Client: Which surface of this Lactobacillaceae transposase does my nanobody cover?

The target: MKYDDKLIEEIKKRFTKKKNTLYWVRIAYQRYSKQLNVFFEYAKIGTATHSEQIGRYVESEKERMPELAKRVKTETNVSVELDDFE

The starting nanobody: QVQLVETGGGLVQPGGSLRLSCTASGFRLGYHTMNWVRQAPGKGLEWLSGILGFGDDAYYADSVKGRFTISRDNAKNTLYLQMNSLQPDDTAVYFCAKLRSGGSSAYPLSALGIWGQGTQVTVSS

The two are predicted to dock like this:
């Protein structure tokens, strides 16, 4: 089972679609630790964000993350932000 | 060098429409949550709309919901704001802005790190 499939399963478990609540996934590149940290995040607009790390990838996978982001949107309907990738 | 440049402002009559553009350089616009914010004369900043990274989920302030539409063209690295049914109260300088690293898509005013210089929209008969 690919780690990607497990990540998508974890997103589906958490995406409860509460009213007036914005949901997104953030994939953050940490240059010094050479890691890609994946967070599931949500908040009502104008309120504090809830954040939970749901995955981690190694730096060598950085260039394929846009394709993973597209797959996440397609399979979960949750949008993905790629943070610090440039 | 990271830069945002807004264009498309101008003078319109009440009830009119405008489309604003925001061209990004130095980063990939489609990776990031992008926002439109305005500042009316003598007023503070008002957040209008955001569009999430991959997936393009859009969300709006109540004051513009139904009249304004945020969109983007990632191939042109350009963000858009389609503004319909404009009224004098919409007169403002309009800015596009990018969230800072780690910023929240749900609370964009304090989280915006990169701003354009703005484009003036004037609605007057």
């Amino acid at each position: 089972m690919k780690y990607d499939d497990k990540l998508i399963e974890e997103i589906k478990k958490r995406f409860t679609k509460k009213k007036n609540t914005l949901y997104w996934v953030r994939i953050a590149y940490q240059r010094y630790s050479k890691q890609l940290n994946v967070f599931f995040e949500y908040a009502k607009i104008g309120t504090a964000t809830h954040s939970e790390q749901i995955g981690r990838y190694v730096e060598s996978e950085k260039e394929r993350m846009p394709e993973l982001a597209k797959r996440v949107k397609t399979e979960t309907n949750v949008s993905v932000e790629l943070d610090d990738f440039e | 060098q990271v830069q945002l440049v807004e264009t498309g402002g101008g003078l319109v009559q009440p009830g009119g429409s405008l489309r604003l553009s925001c061209t990004a350089s130095g980063f990939r616009l489609g990776y990031h949550t992008m926002n439109w914010v305005r500042q009316a004369p003598g007023k503070g900043l008002e957040w209008l709309s955001g569009i999430l990274g991959f997936g393009d989920d859009a969300y709006y302030a109540d004051s513009v919901k139904g009249r304004f539409t945020i969109s983007r063209d990632n191939a042109k690295n350009t963000l858009y704001l389609q503004m319909n049914s404009l009224q004098p109260d919409d007169t403002a300088v309009y800015f596009c802005a990018k969230l800072r690293s780690g910023g929240s898509s749900a609370y964009p005013l304090s989280a915006l790190g990169i701003w354009g210089q703005g484009t003036q929209v004037t609605v007057s008969s």

Consultant: It covers target strand residues including Leu22, Trp24 and Val80 to Asp83, a helix face from Pro66 to Lys73, the loop around Gly46, and the tail ending at Glu86. Numbering is sequential along each chain, not an antibody scheme. All structures and binding outcomes here are computed, with nothing measured.

Client: I'm planning to introduce p.Gly26Arg, p.Phe27His, p.Ser105Tyr and p.Ala106Tyr into the binder. What happens to binding?

Consultant: Predicted binding decreases sharply. In the parent sequence, meaning the best design so far, CDR3 residues Ser105 and Ala106 rest against target Trp24, while CDR1 positions 26 and 27 hardly engage. The variant has no reliable pose. Two tyrosines may crowd that surface, though no edit can be blamed individually.

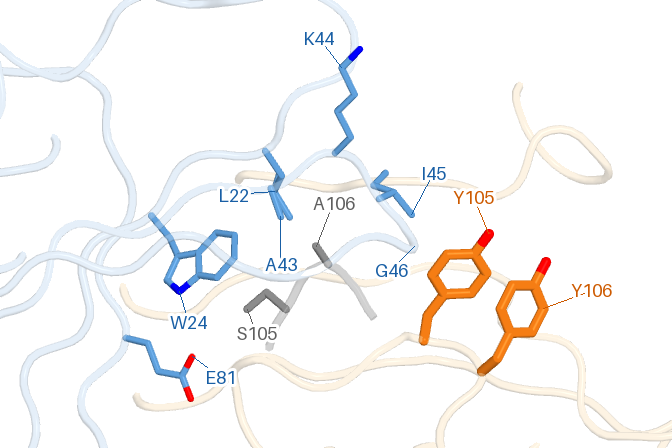
Edits p.Ala106Tyr and p.Ser105Tyr are overlaid on the parent pose near target Trp24, Ala43 and Gly46, with old side chains gray, new ones orange and target residues blue. Only one of the repeated predictions is pictured each time, with dashes for its possible hydrogen bonds; a bond that most other predictions lack is treated as absent in the text.

Client: Do p.Tyr31Met, p.Leu52Asn, p.Phe54Tyr and p.Ser104Arg together weaken the interaction?

Consultant: Yes, the modelled interaction weakens greatly, and the binder's placement becomes uncertain. All four positions made contacts, with binder Phe54 nestled among target Pro66, Ala69, Lys70, Val80 and Leu82. Disturbed hydrophobic packing is plausible, but this round cannot separate the causes.

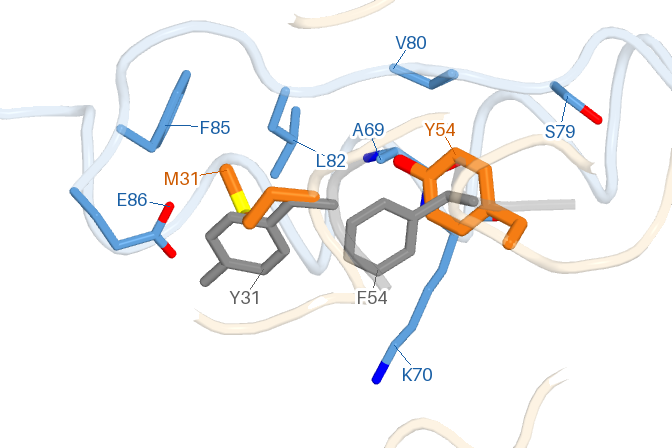
Edits p.Phe54Tyr and p.Tyr31Met are overlaid on the parent pose near target Ala69, Val80, Leu82 and Phe85.

Client: Before I put p.Tyr59Ile on the order sheet, does it hurt binding?

Consultant: Yes, predicted binding suffers badly. Binder Tyr59, in CDR2, lies against target Leu22 and Ile45, and with isoleucine no dependable pose emerges. Hydrophobicity alone apparently cannot replace the ring.

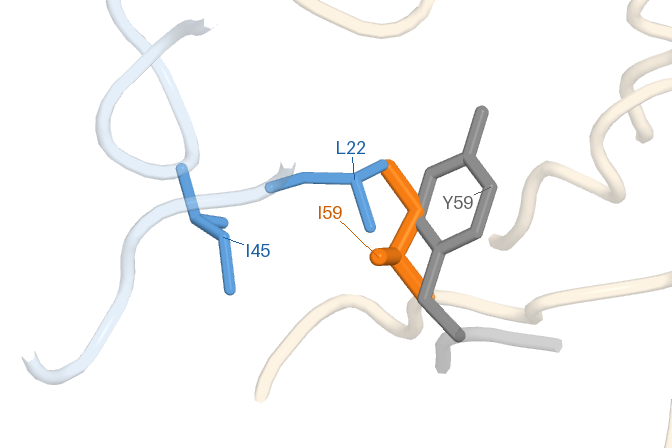
Edit p.Tyr59Ile is shown beside target Leu22 and Ile45.

Client: What happens if I introduce p.Leu52Val?

Consultant: Binding is predicted to fall steeply. Binder Leu52, also in CDR2, touches target Leu22 and Ser79, whereas the variant cannot be placed with confidence. Valine is shorter and branches nearer the backbone, so it may fit that space poorly.

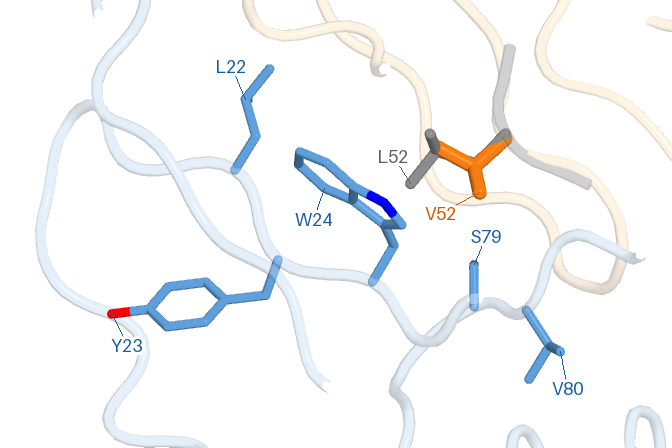
Edit p.Leu52Val is shown near target Leu22, Trp24 and Ser79.

Client: Does p.Tyr31His weaken the interaction?

Consultant: Yes, severely in the prediction, leaving no trustworthy pose. Binder Tyr31, in CDR1, sits against target Pro66, Leu82, Phe85 and Glu86. Histidine's smaller, more polar ring probably covers this largely nonpolar patch less well.

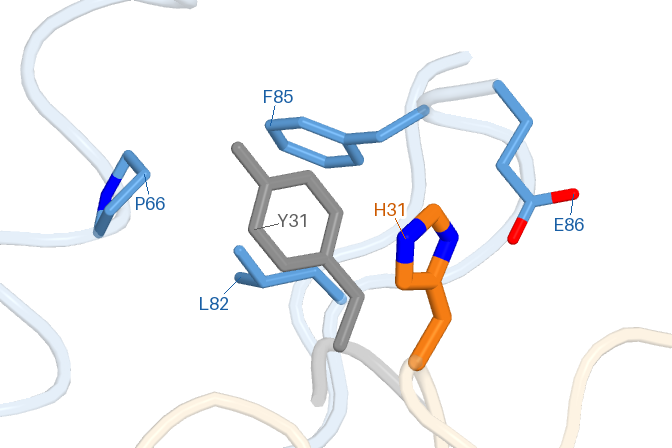
Edit p.Tyr31His is shown among target Pro66, Leu82, Phe85 and Glu86.

Client: Before I order p.Leu52Lys, does it hurt?

Consultant: Yes, expected binding suffers heavily. Leucine's contacts with target Leu22 and Ser79 give way to an unresolved pose. Lysine has the length valine lacked, but may bring a charge where nonpolar packing is preferred.

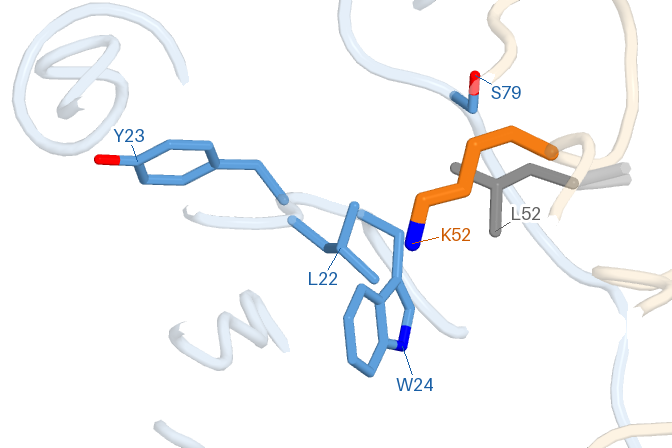
Edit p.Leu52Lys is shown near target Leu22, Trp24 and Ser79.

Client: I'm considering p.Tyr59Val. What happens to binding?

Consultant: Predicted binding drops a long way. Valine still touches target Leu22 and Ile45, so the partners alone don't explain it. Taken with isoleucine, it suggests that tyrosine's broad face or reach matters.

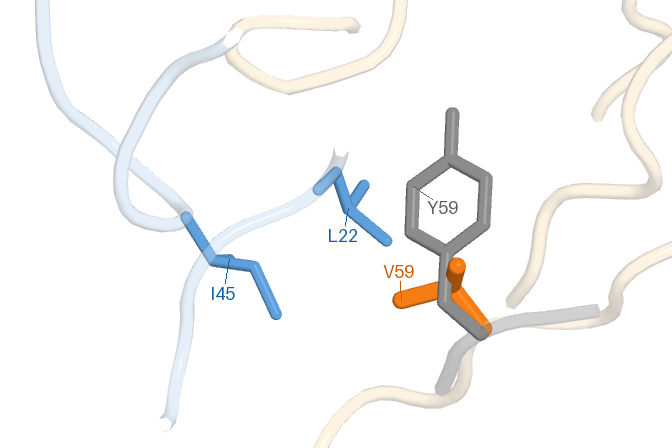
Edit p.Tyr59Val is shown beside target Leu22 and Ile45.

Client: Do p.Gly26His, p.Phe27His, p.Ser104Asn and p.Ala106Asn weaken the interaction?

Consultant: Yes, the computed interaction is far weaker, with no settled pose. In the parent sequence, binder Ser104 hydrogen-bonds to target Thr49, and binder Ala106 fits against target Trp24 and Ala43. Asparagine may be too large or polar at 106, but the other edits could also be responsible.

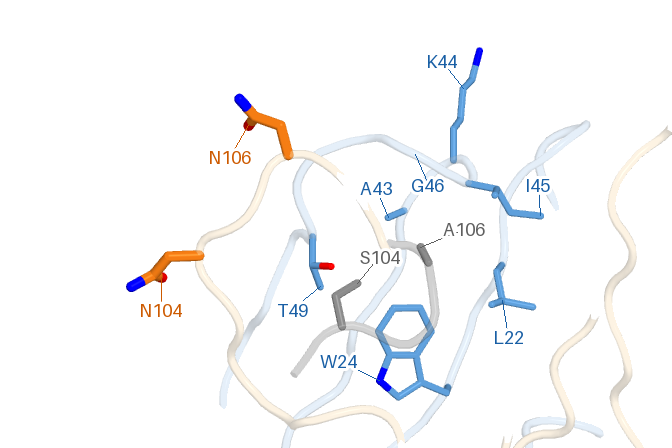
Edits p.Ala106Asn and p.Ser104Asn are overlaid on the parent pose near target Trp24, Ala43 and Thr49.

Client: Before I order p.Tyr31Trp, p.Gly102Lys, p.Ser104Ile and p.Ser105Leu together, do they hurt binding?

Consultant: No, they are predicted to help greatly, and this becomes the parent sequence. Binder Trp31 keeps tyrosine's partners, offering them a larger ring. The pose shifts, and binder position 102 in CDR3 trades a backbone hydrogen bond to target Asp83 for a salt bridge with target Glu81, packing against Leu22 and Trp24, and a backbone bond to Gly46. Binder Ile104 touches target Gly46 instead of Thr49, while binder Leu105 has no stable partner. This round alone cannot apportion the credit.

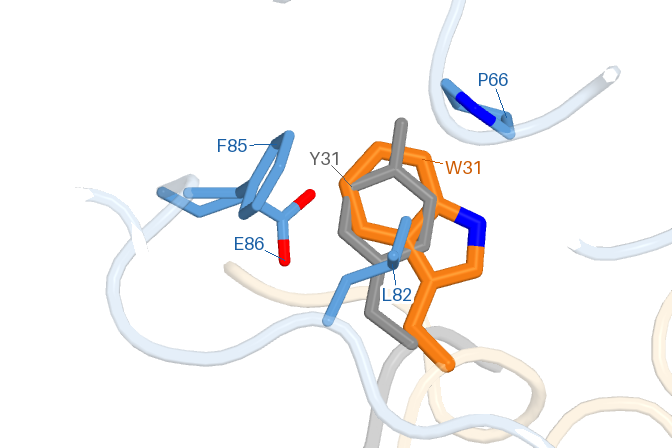
Edit p.Tyr31Trp is shown among target Pro66, Leu82, Phe85 and Glu86.

Client: What happens if I add p.Leu105Pro?

Consultant: Modelled binding decreases sharply. Leucine had no lasting contact and proline only grazes target Gly46, so contacts explain little. Proline may restrict CDR3 unfavorably in this particular sequence.

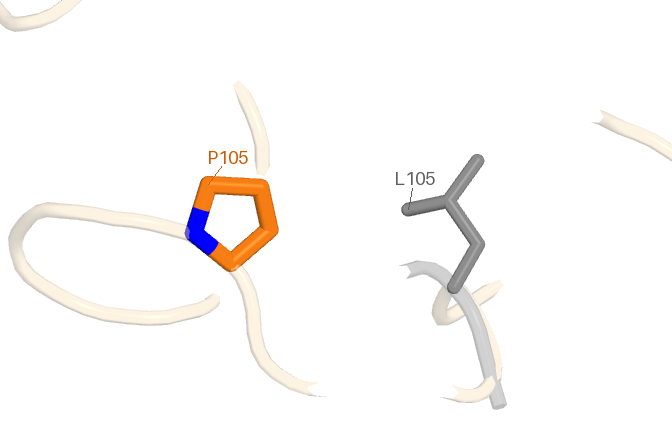
Edit p.Leu105Pro is shown with the parent binder overlaid on the new pose.

Client: Do p.Arg28Lys and p.Gly53Tyr weaken the interaction?

Consultant: Yes, it is predicted to be much weaker, with no credible pose. Binder Arg28 formed a salt bridge with target Glu86, and the backbone of binder Gly53 bonded to target Ser79 and Val80. Lysine keeps the charge, so I suspect tyrosine obstructs that close approach, though neither edit is isolated.

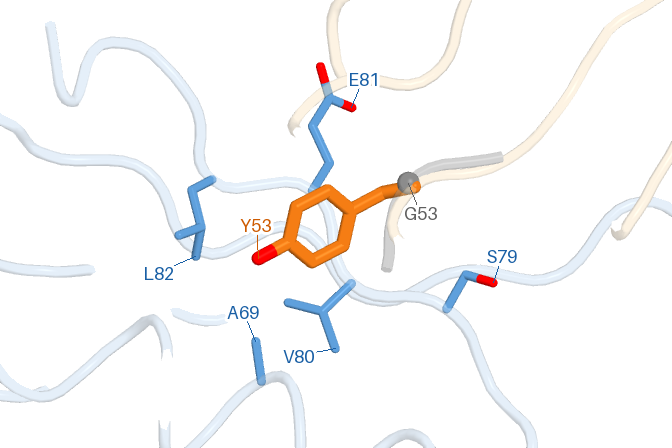
Edit p.Gly53Tyr is shown near target Ser79, Val80 and Glu81.

Client: Before p.Lys102Phe goes on the order sheet, does it hurt?

Consultant: Yes, predicted binding suffers. Phenylalanine keeps the contacts with target Leu22 and Gly46 but loses Trp24 and the Glu81 salt bridge. Binder Arg100 also ends up near target Arg26, a like charge. Poorer electrostatics in this pose may contribute.

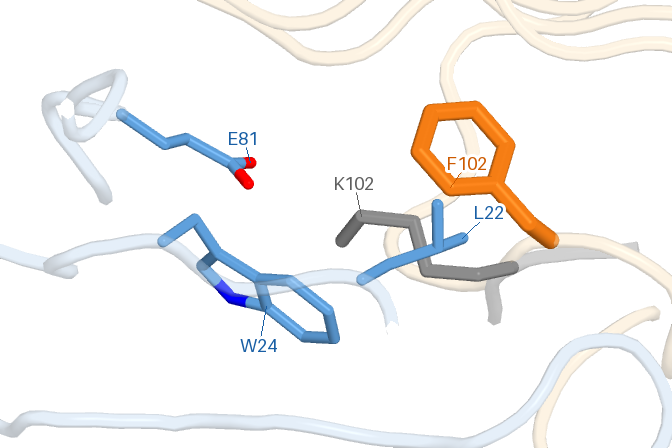
Edit p.Lys102Phe is shown near target Leu22, Trp24 and Glu81.

Client: I'm planning p.Ile104Ser. What happens to binding?

Consultant: Predicted binding increases, so the restored serine joins the parent sequence. Both residues touch target Gly46, and binder Phe54 gains a backbone hydrogen bond with target Val80. A small polar side chain may let the binder seat more comfortably.

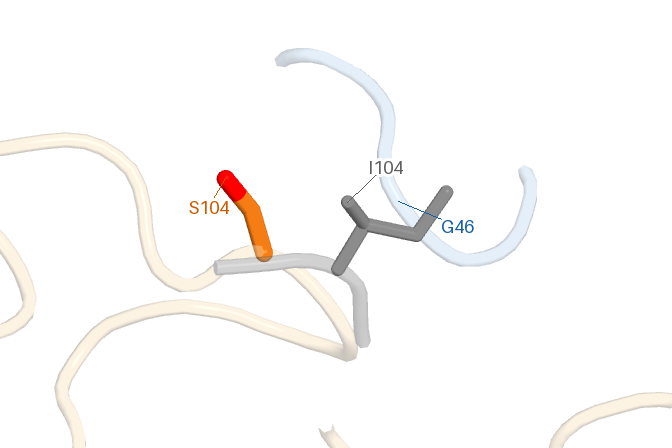
Edit p.Ile104Ser is shown beside target Gly46.

Client: Does p.Trp31Tyr weaken the interaction?

Consultant: Yes, by a wide margin in the prediction. Tyrosine touches the same residues, but binder Arg28 loses its salt bridge to target Glu86, and binder Gly53 its backbone bond to target Val80. This round isolates position 31, where tryptophan's larger ring probably fills the patch better.

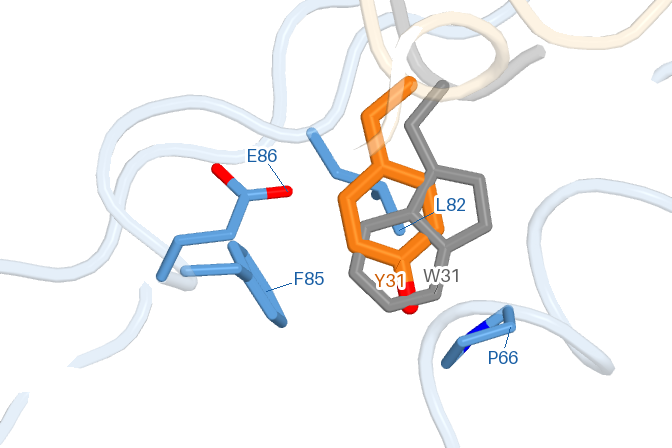
Edit p.Trp31Tyr is shown among target Pro66, Leu82, Phe85 and Glu86.

Client: Before I order p.Trp31Tyr with p.Lys102Gly, does the pair hurt?

Consultant: Yes, computed binding suffers greatly. The pose shifts, binder Tyr31 lacks the contact with target Glu86, and binder Gly102 replaces lysine's contacts with a backbone bond to target Asp83. Tyrosine alone is already costly, so glycine need not be at fault.

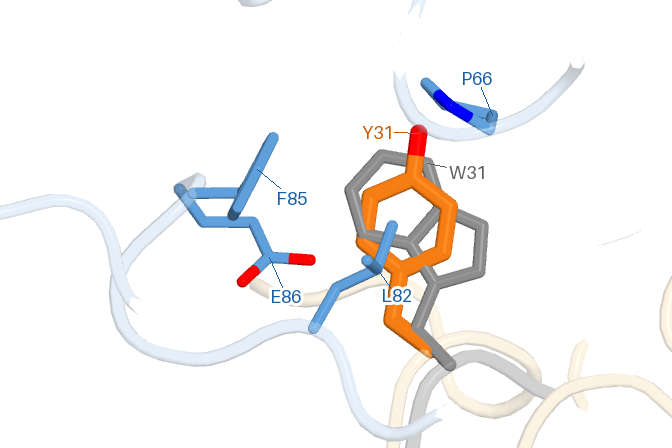
Edit p.Trp31Tyr is shown with target Pro66, Leu82, Phe85 and Glu86.

Client: What happens if I combine p.Trp31Tyr with p.Leu105Pro?

Consultant: Expected binding falls steeply. In a shifted pose, binder Pro105 reaches target Trp24, which leucine did not, but binder Arg28 loses its salt bridge. Binder Tyr31 keeps tryptophan's partners, yet its smaller ring could again account for the drop.

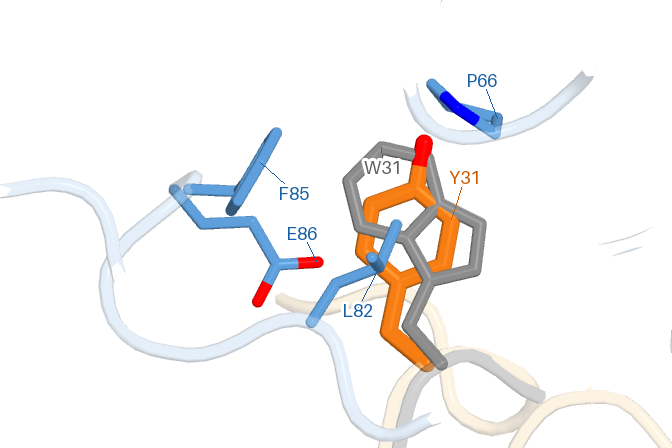
Edit p.Trp31Tyr is shown against target Pro66, Leu82, Phe85 and Glu86.

Client: Do p.Arg28Thr and p.Leu105Pro weaken the interaction?

Consultant: No, the modelled interaction tightens, and both enter the parent sequence. Binder Thr28 replaces the salt bridge to target Glu86 with a hydrogen bond, keeping the backbone bond, and binder Pro105 rests on target Trp24. The pose shifts, with binder Ser101 and the Lys102 backbone now bonding to target Asp84 and Asp83. Proline's value seems to depend on its context, and threonine's separate effect is unknown.

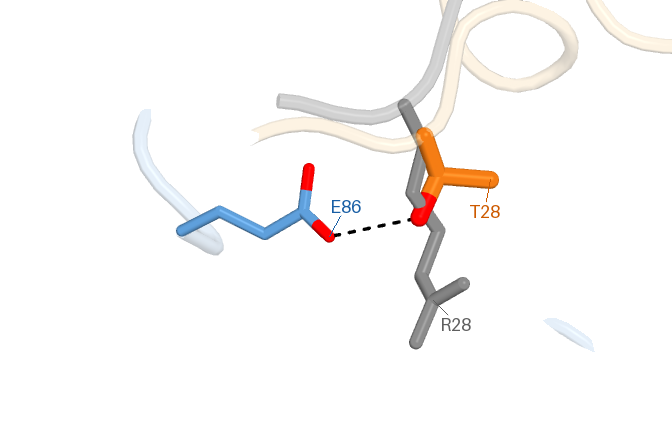
Edit p.Arg28Thr is shown beside target Glu86.

Client: Before I order p.Trp31Arg with p.Leu52His, do they hurt?

Consultant: Yes, predicted binding suffers severely, and no convincing pose remains. Binder Trp31 covered the patch around target Leu82 and Phe85, and binder Leu52 touched target Ser79. Charged or polar replacements probably suit neither site, consistent with the earlier single edits.

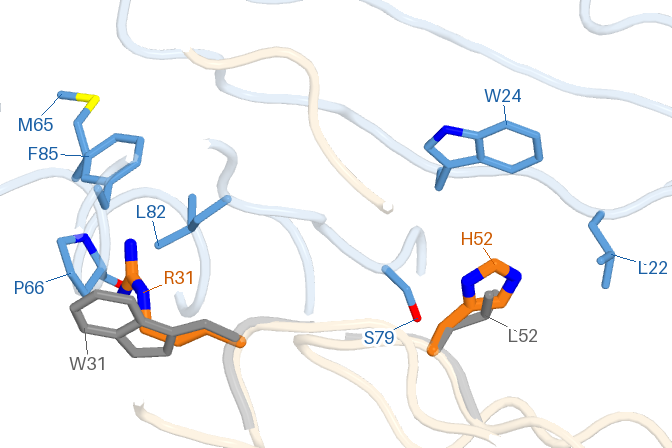
Edits p.Trp31Arg and p.Leu52His are overlaid on the parent pose near target Pro66, Ser79, Leu82 and Phe85.

Client: I'm planning p.Lys102Gly alone. What happens to binding?

Consultant: Predicted binding stays about the same, and the parent sequence keeps lysine. In this pose, binder position 102 meets target Asp83 only through its backbone, which glycine also supplies. Lysine's earlier salt bridge therefore looks specific to the earlier pose.

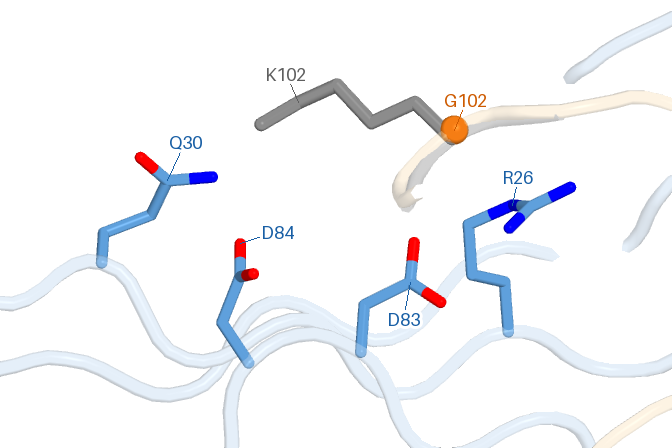
Edit p.Lys102Gly is shown near target Arg26, Gln30, Asp83 and Asp84.

Client: Which design ranks highest overall?

Consultant: The one carrying p.Arg28Thr, p.Tyr31Trp, p.Gly102Lys and p.Ser105Pro relative to the start. Its predicted binding is far better, and its interface is modelled with confidence.

Its sequence: QVQLVETGGGLVQPGGSLRLSCTASGFTLGWHTMNWVRQAPGKGLEWLSGILGFGDDAYYADSVKGRFTISRDNAKNTLYLQMNSLQPDDTAVYFCAKLRSKGSPAYPLSALGIWGQGTQVTVSS

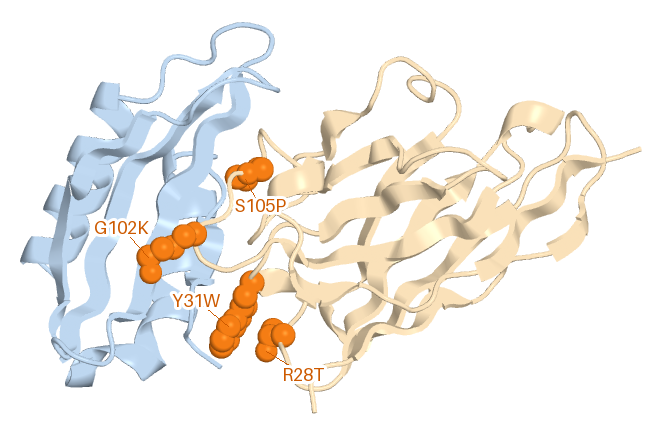
The whole complex shows the target in pale blue and the binder in pale orange, with side chains that differ from the start as orange spheres.

Client: So what does this target want from a binder?

Consultant: The predictions most clearly favor tryptophan at binder position 31, covering target Pro66, Leu82 and Phe85. In CDR2 they favor leucine at 52 and tyrosine at 59, the latter against target Leu22 and Ile45. The best design also keeps binder Gly53 close to the target strand, binder Phe54 against the helix, and binder Asp57 paired with target Lys73, though no single edit tests these.

In CDR3, they favor serine over isoleucine at 104, and perhaps a small residue at 106, while 102 takes lysine or glycine in the final pose. Binder Thr28 and Pro105 are favored as a pair, alongside Trp31 and Ser104. The predictions argue against smaller or charged residues at 31, shorter or polar ones at 52, branched aliphatic ones at 59 and, less certainly, bulk at 53 or 106, where the two backbones meet.